# Substitutions in a Nanobody Against a Sulfate Permease-Related Transporter

Target, sulfate permease and related transporter (MFS superfamily) from *Gynuella sunshinyii*: MGNTFNVPCPEMMGINNVDEIKNLLTEAIDSHSDIALQLASVNKIDTTAVQLLIALKQKLESQNNRLILSEPSEQVLKVVKLLGVNTLLGLVD

Starting nanobody, numbered sequentially along the chain: EVQLVESGGGLVQTGGSLRLSCTASGSISSFNLMGWYRQVPGTQYELVAGIISSGIRAYEDSVKGRFTISRDNAKNTLYLQMNSLKPEDTGMYYCAGIGSDPDDRSWGQGTQVTVSS

Here is the predicted structure of the unmutated complex.
């Protein structure tokens, strides 16, 4: 477990800005650290973005690092629960 | 509209194995997330095992090392190999595919898995 690398996430996370999201996550993966995604400002998230979070979690686990979903907005919580991946992504309710 | 039909459930003793199949009426390669769900207390369904569009597979912690998800795009079929089954694995298992909109979901009818002690 090393330092935590913080990723401020954009207000929109989905198909319309997938390349921006991929770039942010690639930089985070290259830090070889635990990753904290700052999700308070996320107003819209779709399945495209959620699948990238799943991929991030699997990659971090292969590095023995953790994915932390920090201050998830109401919209993030709604979509993650709707998709049934809250436990998989480390959100307990 | 893609139709999903599950099969392969049944009654098995603790330690046994089952393989679930989910056959689709159309292409499964376009789903952003496809997987096997089971109902948890309340009304929530949780993804037990899933495949995202890139082919990366993800598993709930309680099934890691015991369950293996796979797909055959040519046959439009999703599989779940369930090994070392435990009584707590008992439940109705649903195949689902989800497009980019989280509300755009295709569900199967479910297949019952019952694990006796």
């Amino acid at each position: 477990m090393g330092n935590t690398f913080n990723v401020p996430c954009p207000e929109m996370m989905g198909i319309n800005n997938v390349d921006e999201i991929k770039n942010l996550l690639t930089e985070a993966i290259d830090s070889h650290s635990d990753i904290a995604l700052q999700l308070a400002s996320v107003n819209k998230i779709d399945t495209t973005a959620v699948q990238l979070l799943i991929a991030l979690k699997q990659k971090l686990e292969s590095q023995n690092n953790r994915l932390i979903l920090s201050e998830p907005s109401e919209q993030v919580l709604k979509v993650v629960k709707l998709l049934g991946v809250n436990t998989l992504l480390g959100l307990v309710d | 509209e893609v139709q999903l039909v599950e099969s392969g459930g049944g009654l098995v003793q603790t330690g046994g194995s089952l393989r679930l199949s989910c056959t689709a009426s159309g292409s499964i390669s376009s789903f952003n997330l496809m997987g096997w769900y089971r109902q948890v207390p309340g009304t929530q369904y949780e993804l037990v095992a899933g495949i995202i569009s890139s082919g990366i597979r993800a598993y709930e912690d309680s099934v890691k090392g015991r369950f293996t998800i796979s797909r055959d795009n040519a046959k439009n079929t999703l599989y779940l190999q369930m090994n070392s089954l435990k009584p707590e694995d008992t439940g109705m298992y649903y195949c689902a595919g989800i497009g980019s909109d989280p509300d755009d979901r295709s569900w199967g009818q479910g297949t019952q898995v019952t694990v006796s002690s």

Every structure and outcome below is a computational prediction; none was measured in an assay.

## 1. L to N at position 33, with S to D at position 100

Record for L to N at position 33 (CDR1) and S to D at position 100 (CDR3). Predicted outcome: a large loss of affinity, so the starting design remains the current lead. L33 sits lightly against the target's T47, I54 and V85, while S100 hydrogen-bonds with T47 through its backbone. The variant has no reliably modelled pose, so its new contacts cannot be read. Polar N is probably a poor match for nonpolar I54 and V85, but the pair does not show which substitution costs more.

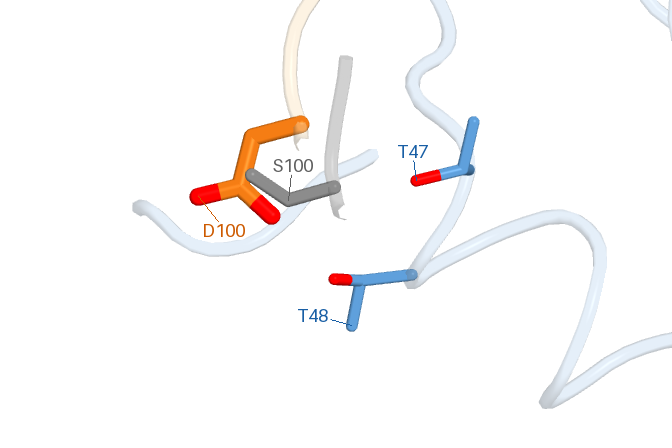
Close-up of S to D at position 100, with the old side chain in gray, the new one in orange and the target's T47 and T48 in blue. The close-ups each come from a single predicted structure, whose polar contacts are dashed; the text goes by what most predictions agree on, which may be fewer bonds.

## 2. R to I at position 57

The target is predicted to associate less readily with the variant carrying R to I at position 57 (CDR2) than with the current lead, which is kept. R57 lies at the edge of the interface, only lightly touching the target's Q58. I57 makes a backbone hydrogen bond to Q58, an apparent gain. The contacts therefore do not explain the loss.

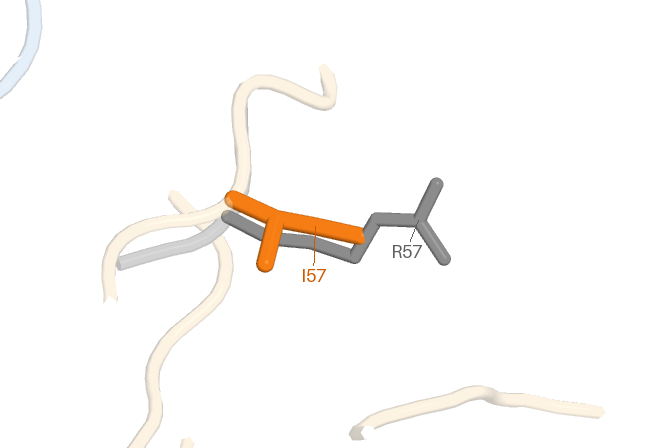
Close-up of R to I at position 57, where no target residue is close enough to be drawn.

## 3. P to S at position 102

The predicted interaction between the target and the variant with P to S at position 102 (CDR3) suffers, and the current lead stands. P102 packs against the target's D46, V79 and L83; S102 keeps only L83. Nearby, the binder's N32 exchanges its packing on T47 for a hydrogen bond to it and also packs on Q51. The likely cost is the replacement of a nonpolar side chain by a smaller, polar one that covers less of the target.

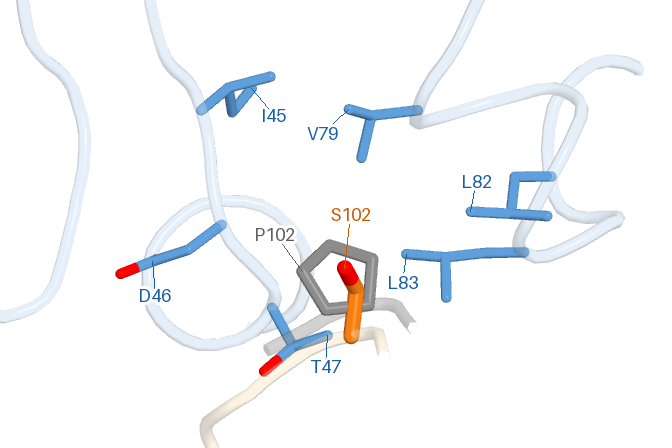
Close-up of P to S at position 102, with the target's I45, D46, T47, V79, L82 and L83.

## 4. I to T at position 52, with S to L at position 53

The binder is altered in CDR2 by I to T at position 52 and S to L at position 53. Its predicted grip on the target is thereby loosened, and the current lead is unchanged. I52 packs on the target's Q51, I54 and A55, and S53 hydrogen-bonds to Q51 through both backbone and side chain. The new contacts are not modelled reliably. L has no side-chain group that can hydrogen-bond to Q51, and T offers less nonpolar surface than I; either change could contribute.

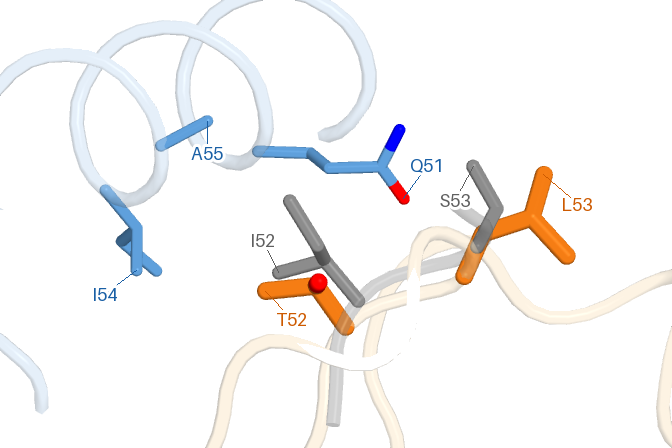
Close-up of I to T at position 52 and S to L at position 53, with the target's Q51, I54 and A55.

## 5. A to V at position 58, with I to F at position 98

The effect of A to V at position 58 (CDR2) and I to F at position 98 (CDR3) on predicted binding, judged against the current lead, is an improvement. This variant becomes the new lead. A58 packs on the target's L88; V58 reaches I54 as well. F98 keeps the packing of I98 on L83 but loses that on T47, and the binder's R105 loses its hydrogen bond to the backbone of L82. Larger nonpolar side chains plausibly suit this nonpolar surface, though the pair leaves their separate contributions open.

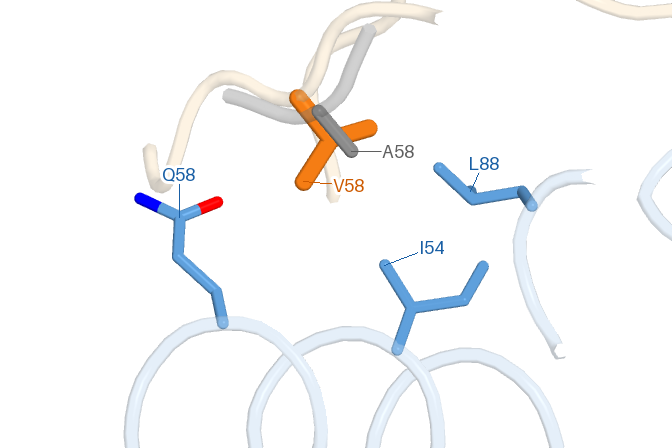
Close-up of A to V at position 58, with the target's I54, Q58 and L88.

## 6. L to M at position 33

Record for L to M at position 33. Predicted outcome: a large loss of affinity; the lead with V58 and F98 is retained. L33 lightly touches the target's T47, L83 and V85, and M33 touches these plus I54. Elsewhere, N32 gains a backbone hydrogen bond to Q51, while I52 loses its packing on A55. M is nonpolar too, so polarity cannot be the problem here. Its different shape may fit less well, but the contacts do not account for so large a drop.

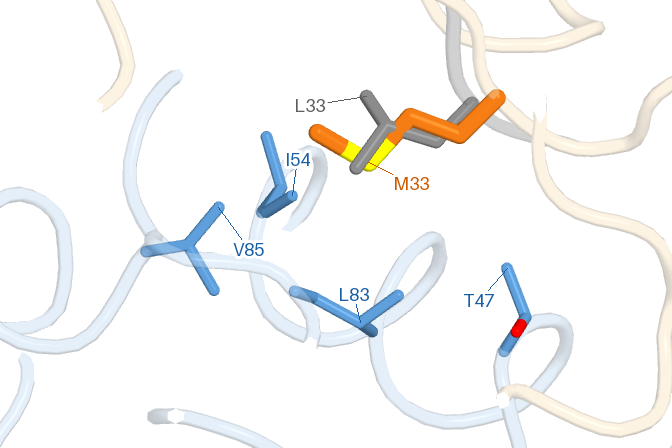
Close-up of L to M at position 33, with the target's T47, I54, L83 and V85.

## 7. P to K at position 102

The target is predicted to associate less readily with the variant carrying P to K at position 102 than with the current lead, which is kept. P102 packs on the target's D46, V79 and L83. K102 gives up all three and packs on L82 instead. N32 gains packing on Q51, but S100 loses a backbone hydrogen bond to T47. As with S at this position, a polar side chain probably replaces P poorly beside V79 and L83.

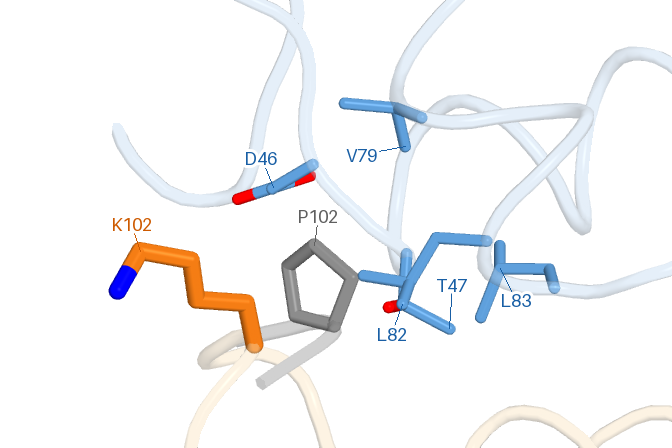
Close-up of P to K at position 102, with the target's D46, T47, V79, L82 and L83.

## 8. V to F at position 58

The predicted interaction between the target and the variant with V to F at position 58 suffers, so V58 stays in the current lead. F58 keeps the packing on the target's I54 and L88 and adds V85, while N32 gains packing on Q51. However, the binder's framework residue L47 loses its backbone-to-backbone hydrogen bond with G84. The bulk of F may disturb this neighboring contact, which would outweigh the added nonpolar packing.

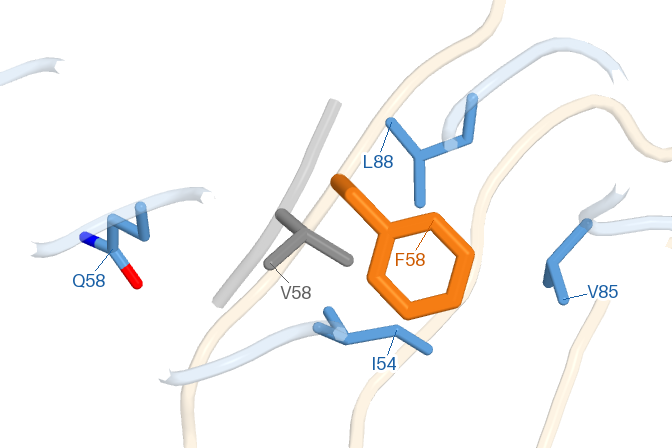
Close-up of V to F at position 58, with the target's I54, Q58, V85 and L88.

## 9. I to Y at position 52, with F to I at position 98

The binder is altered by I to Y at position 52 and F to I at position 98. Its predicted grip on the target is thereby greatly loosened, and the current lead stands. Y52 keeps the target's Q51 and I54 but loses A55; I98 still packs on L83. L47 packs on G84 but loses its backbone hydrogen bond there, while S54 gains a hydrogen bond to Q51 and R105 packs on L82. Y is larger and more polar than I, which may suit A55 poorly, but the two substitutions cannot be separated.

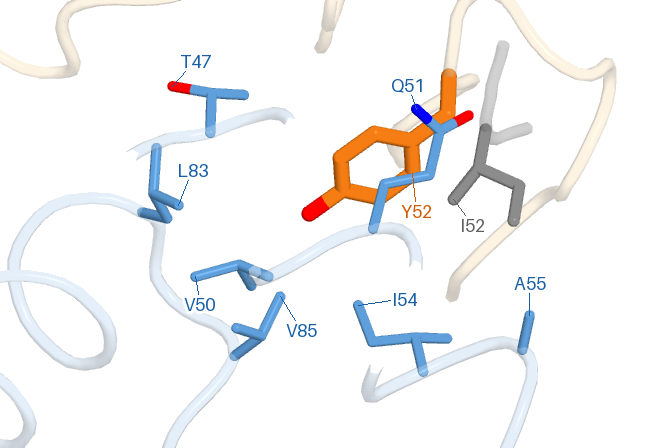
Close-up of I to Y at position 52, with the target's T47, V50, Q51, I54, A55, L83 and V85.

## 10. Y to S at position 59

The effect of Y to S at position 59 (CDR2) on predicted binding, judged against the current lead, is neutral, and the lead is not replaced. Y59 only lightly touches the target's L88, and S59 does the same. Losing a large aromatic side chain probably matters little where it covers so little of the target.

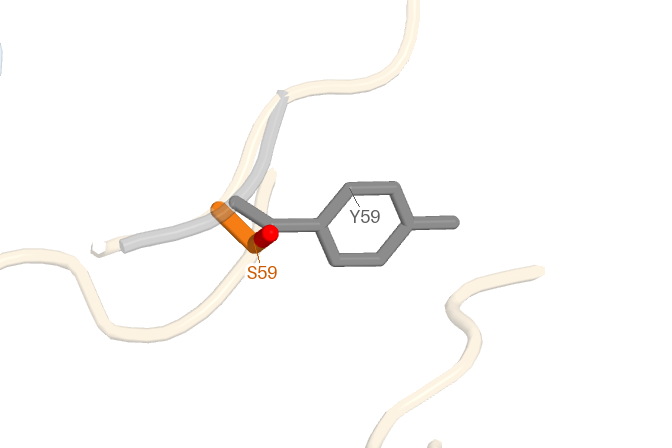
Close-up of Y to S at position 59, where no target residue is close enough to be drawn.

## 11. N to T at position 32

Record for N to T at position 32 (CDR1). Predicted outcome: a gain of affinity, making this variant the new lead. N32 packs on the target's T47; T32 packs on both T47 and Q51, neighbors on one helix. I52 loses its packing on I54 in exchange. The less polar side chain of T may suit this packing role better than the amide of N.

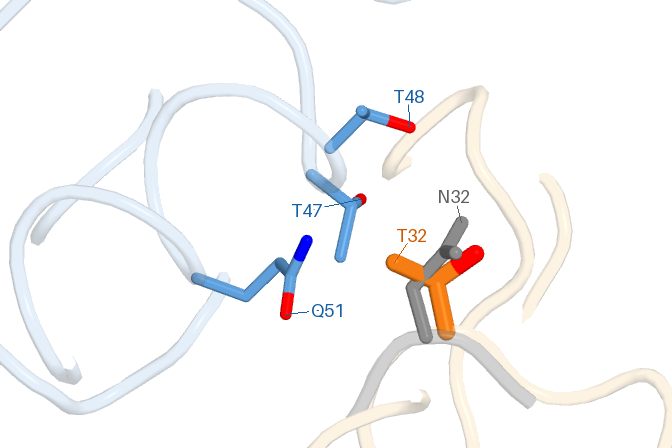
Close-up of N to T at position 32, with the target's T47, T48 and Q51.

## 12. I to T at position 52, with D to N at position 101

The target is predicted to associate far less readily with the variant carrying I to T at position 52 and D to N at position 101 (CDR3) than with the current lead, which is kept. I52 packs on the target's Q51, and D101 lightly touches T47. The variant's own contacts are not reliably modelled. T supplies less nonpolar surface than I, and N removes a negative charge; the pair does not reveal which matters.

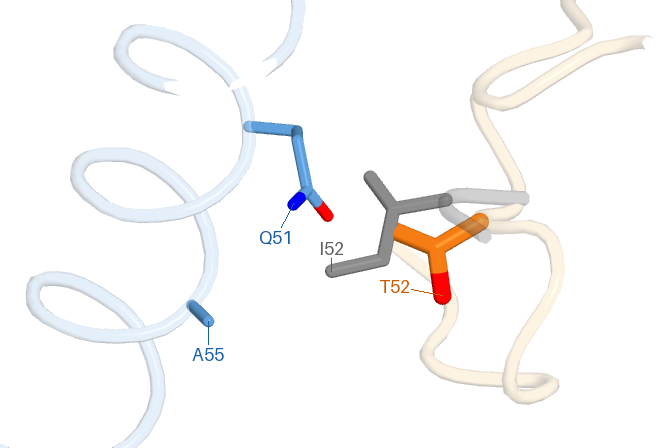
Close-up of I to T at position 52, laid onto the earlier design's pose, with the target's Q51 and A55.

## 13. G to Y at position 99

The predicted interaction between the target and the variant with G to Y at position 99 (CDR3) benefits, and this variant becomes the new lead. Position 99 keeps its backbone hydrogen bond to the target's T47. The new contacts belong to the neighboring S100, which gains hydrogen bonds to D46 and T48. The benefit may therefore be indirect, since the side chain of Y99 has no listed contact of its own.

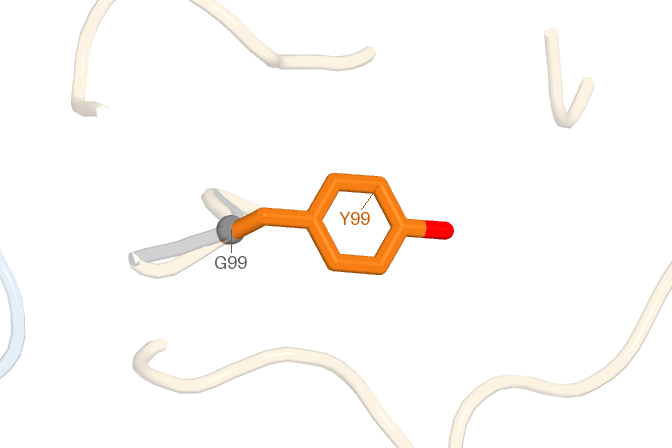
Close-up of G to Y at position 99, where no target residue is close enough to be drawn.

## 14. F to Y at position 98, with D to Y at position 101

The binder is altered by F to Y at position 98 and D to Y at position 101. Its predicted grip on the target is thereby greatly loosened, and the current lead remains. F98 packs on the target's L83, and D101 lightly touches T47; the replacements have no reliable pose. Y98 would bring a polar hydroxyl toward nonpolar L83, a possible cost, but the large change at position 101 could equally be responsible.

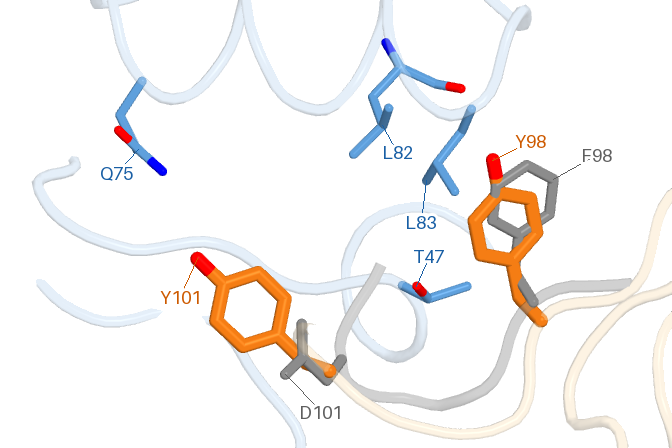
Close-up of F to Y at position 98 and D to Y at position 101, laid onto the earlier design's pose, with the target's T47, Q75, L82 and L83.

## 15. F to I at position 98

The effect of F to I at position 98 on predicted binding, judged against the current lead, is a reduction, so F98 is kept. I98 still packs on the target's L83, and R105 even gains packing on L82 and a hydrogen bond to its backbone. Since both side chains are nonpolar, the larger aromatic ring of F probably makes the difference. Here the substitution stands alone, so the loss belongs to it.

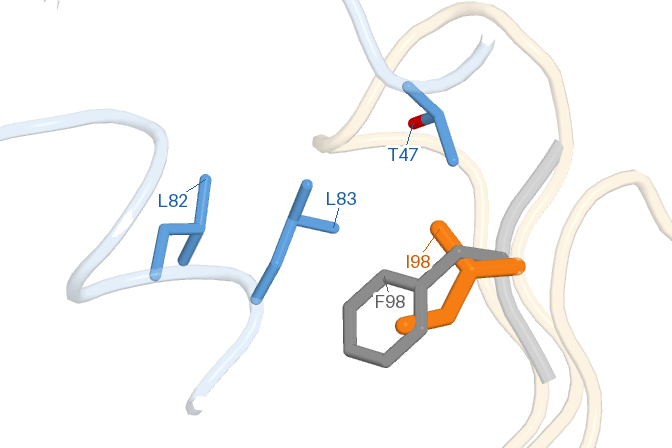
Close-up of F to I at position 98, with the target's T47, L82 and L83.

## 16. L to V at position 33

Record for L to V at position 33. Predicted outcome: a large loss of affinity; the current lead keeps L33. Both side chains pack on the target's L83. I52 gains I54, and I56 gains A55 and Q58, but K64 loses its salt bridge with E61 and P102 loses its packing on L83. V is nonpolar but smaller, so size as well as polarity seems to matter at this position.

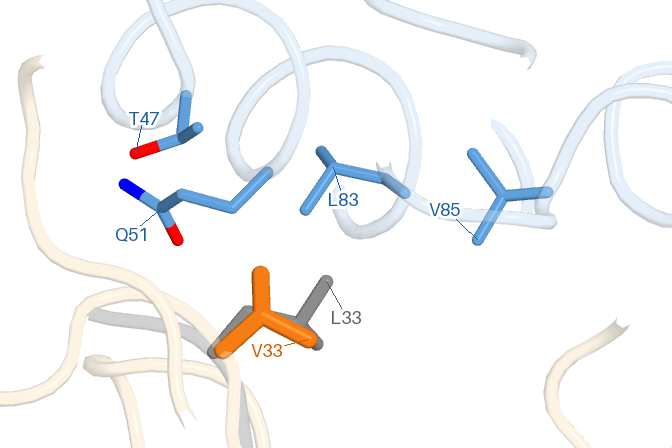
Close-up of L to V at position 33, with the target's T47, Q51, L83 and V85.

## 17. V to A at position 58

The target is predicted to associate with the variant carrying V to A at position 58 as readily as with the current lead, which is not replaced. V58 packs on the target's I54 and L88, whereas A58 keeps only L88. I52 takes up packing on I54, and I56 packs on Q58. These gains may offset the smaller side chain.

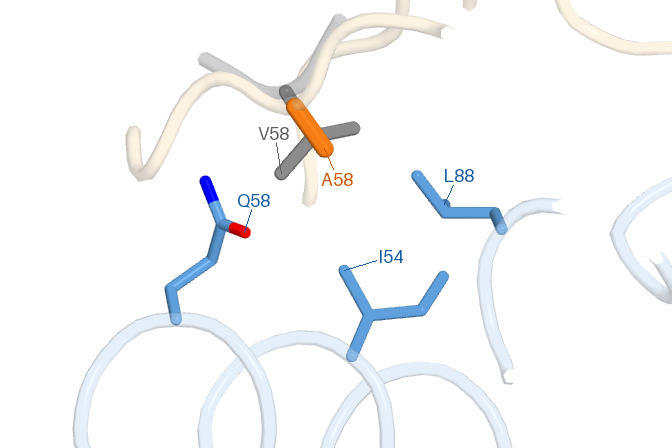
Close-up of V to A at position 58, with the target's I54, Q58 and L88.

## 18. D to N at position 103

The predicted interaction between the target and the variant with D to N at position 103 (CDR3) is unaffected, and the current lead stays. Both side chains only lightly touch the target's L82, while the binder's Q44 gains a hydrogen bond to N86. The negative charge at this edge position seems to contribute little.

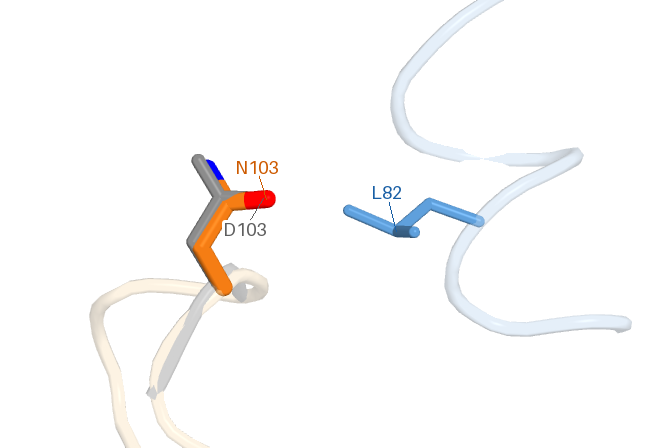
Close-up of D to N at position 103, with the target's L82.

## The Final Design

The best design overall is the G to Y variant at position 99, which also carries T32, V58 and F98. Its predicted binding is far better than that of the starting nanobody.

Final nanobody: EVQLVESGGGLVQTGGSLRLSCTASGSISSFTLMGWYRQVPGTQYELVAGIISSGIRVYEDSVKGRFTISRDNAKNTLYLQMNSLKPEDTGMYYCAGFYSDPDDRSWGQGTQVTVSS

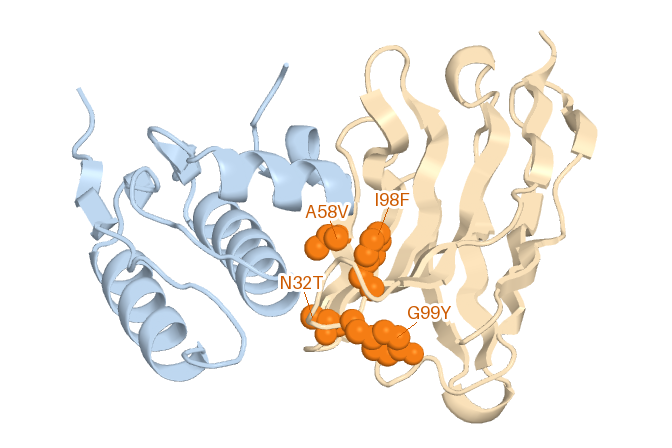
The whole final complex, with the target in pale blue, the binder in pale orange and the side chains that differ from the start as orange spheres.

## What This Target Wants from a Binder

The predictions favor a nonpolar core matched closely in size. Position 33 should stay L: M and V each cost a great deal, and N did so in a pair. Position 98 favors F over I beside the target's L83, and position 102 favors P over S or K. At position 58, V and A appear equivalent in the final design, while F was too much in an earlier lead.

Around that core, T is favored over N at position 32, against T47 and Q51, and Y over G at position 99, where S100 gains hydrogen bonds to D46 and T48. I52 is best kept, since T and Y there appear only in weaker variants, though always alongside another substitution. The same doubt covers S53, S100 and D101. R57 is also worth keeping, for reasons the contacts do not show.

Positions 59 and 103 tolerate the changes tried. The framework contacts of Y37 with L83, E46 with T87, L47 with G84 and V85, and K64 with E61 were never tested by substitution, but they recur in the final model and are sensible to preserve. The main things to avoid are polar replacements in the nonpolar core and the assumption that a similar nonpolar side chain will serve equally well.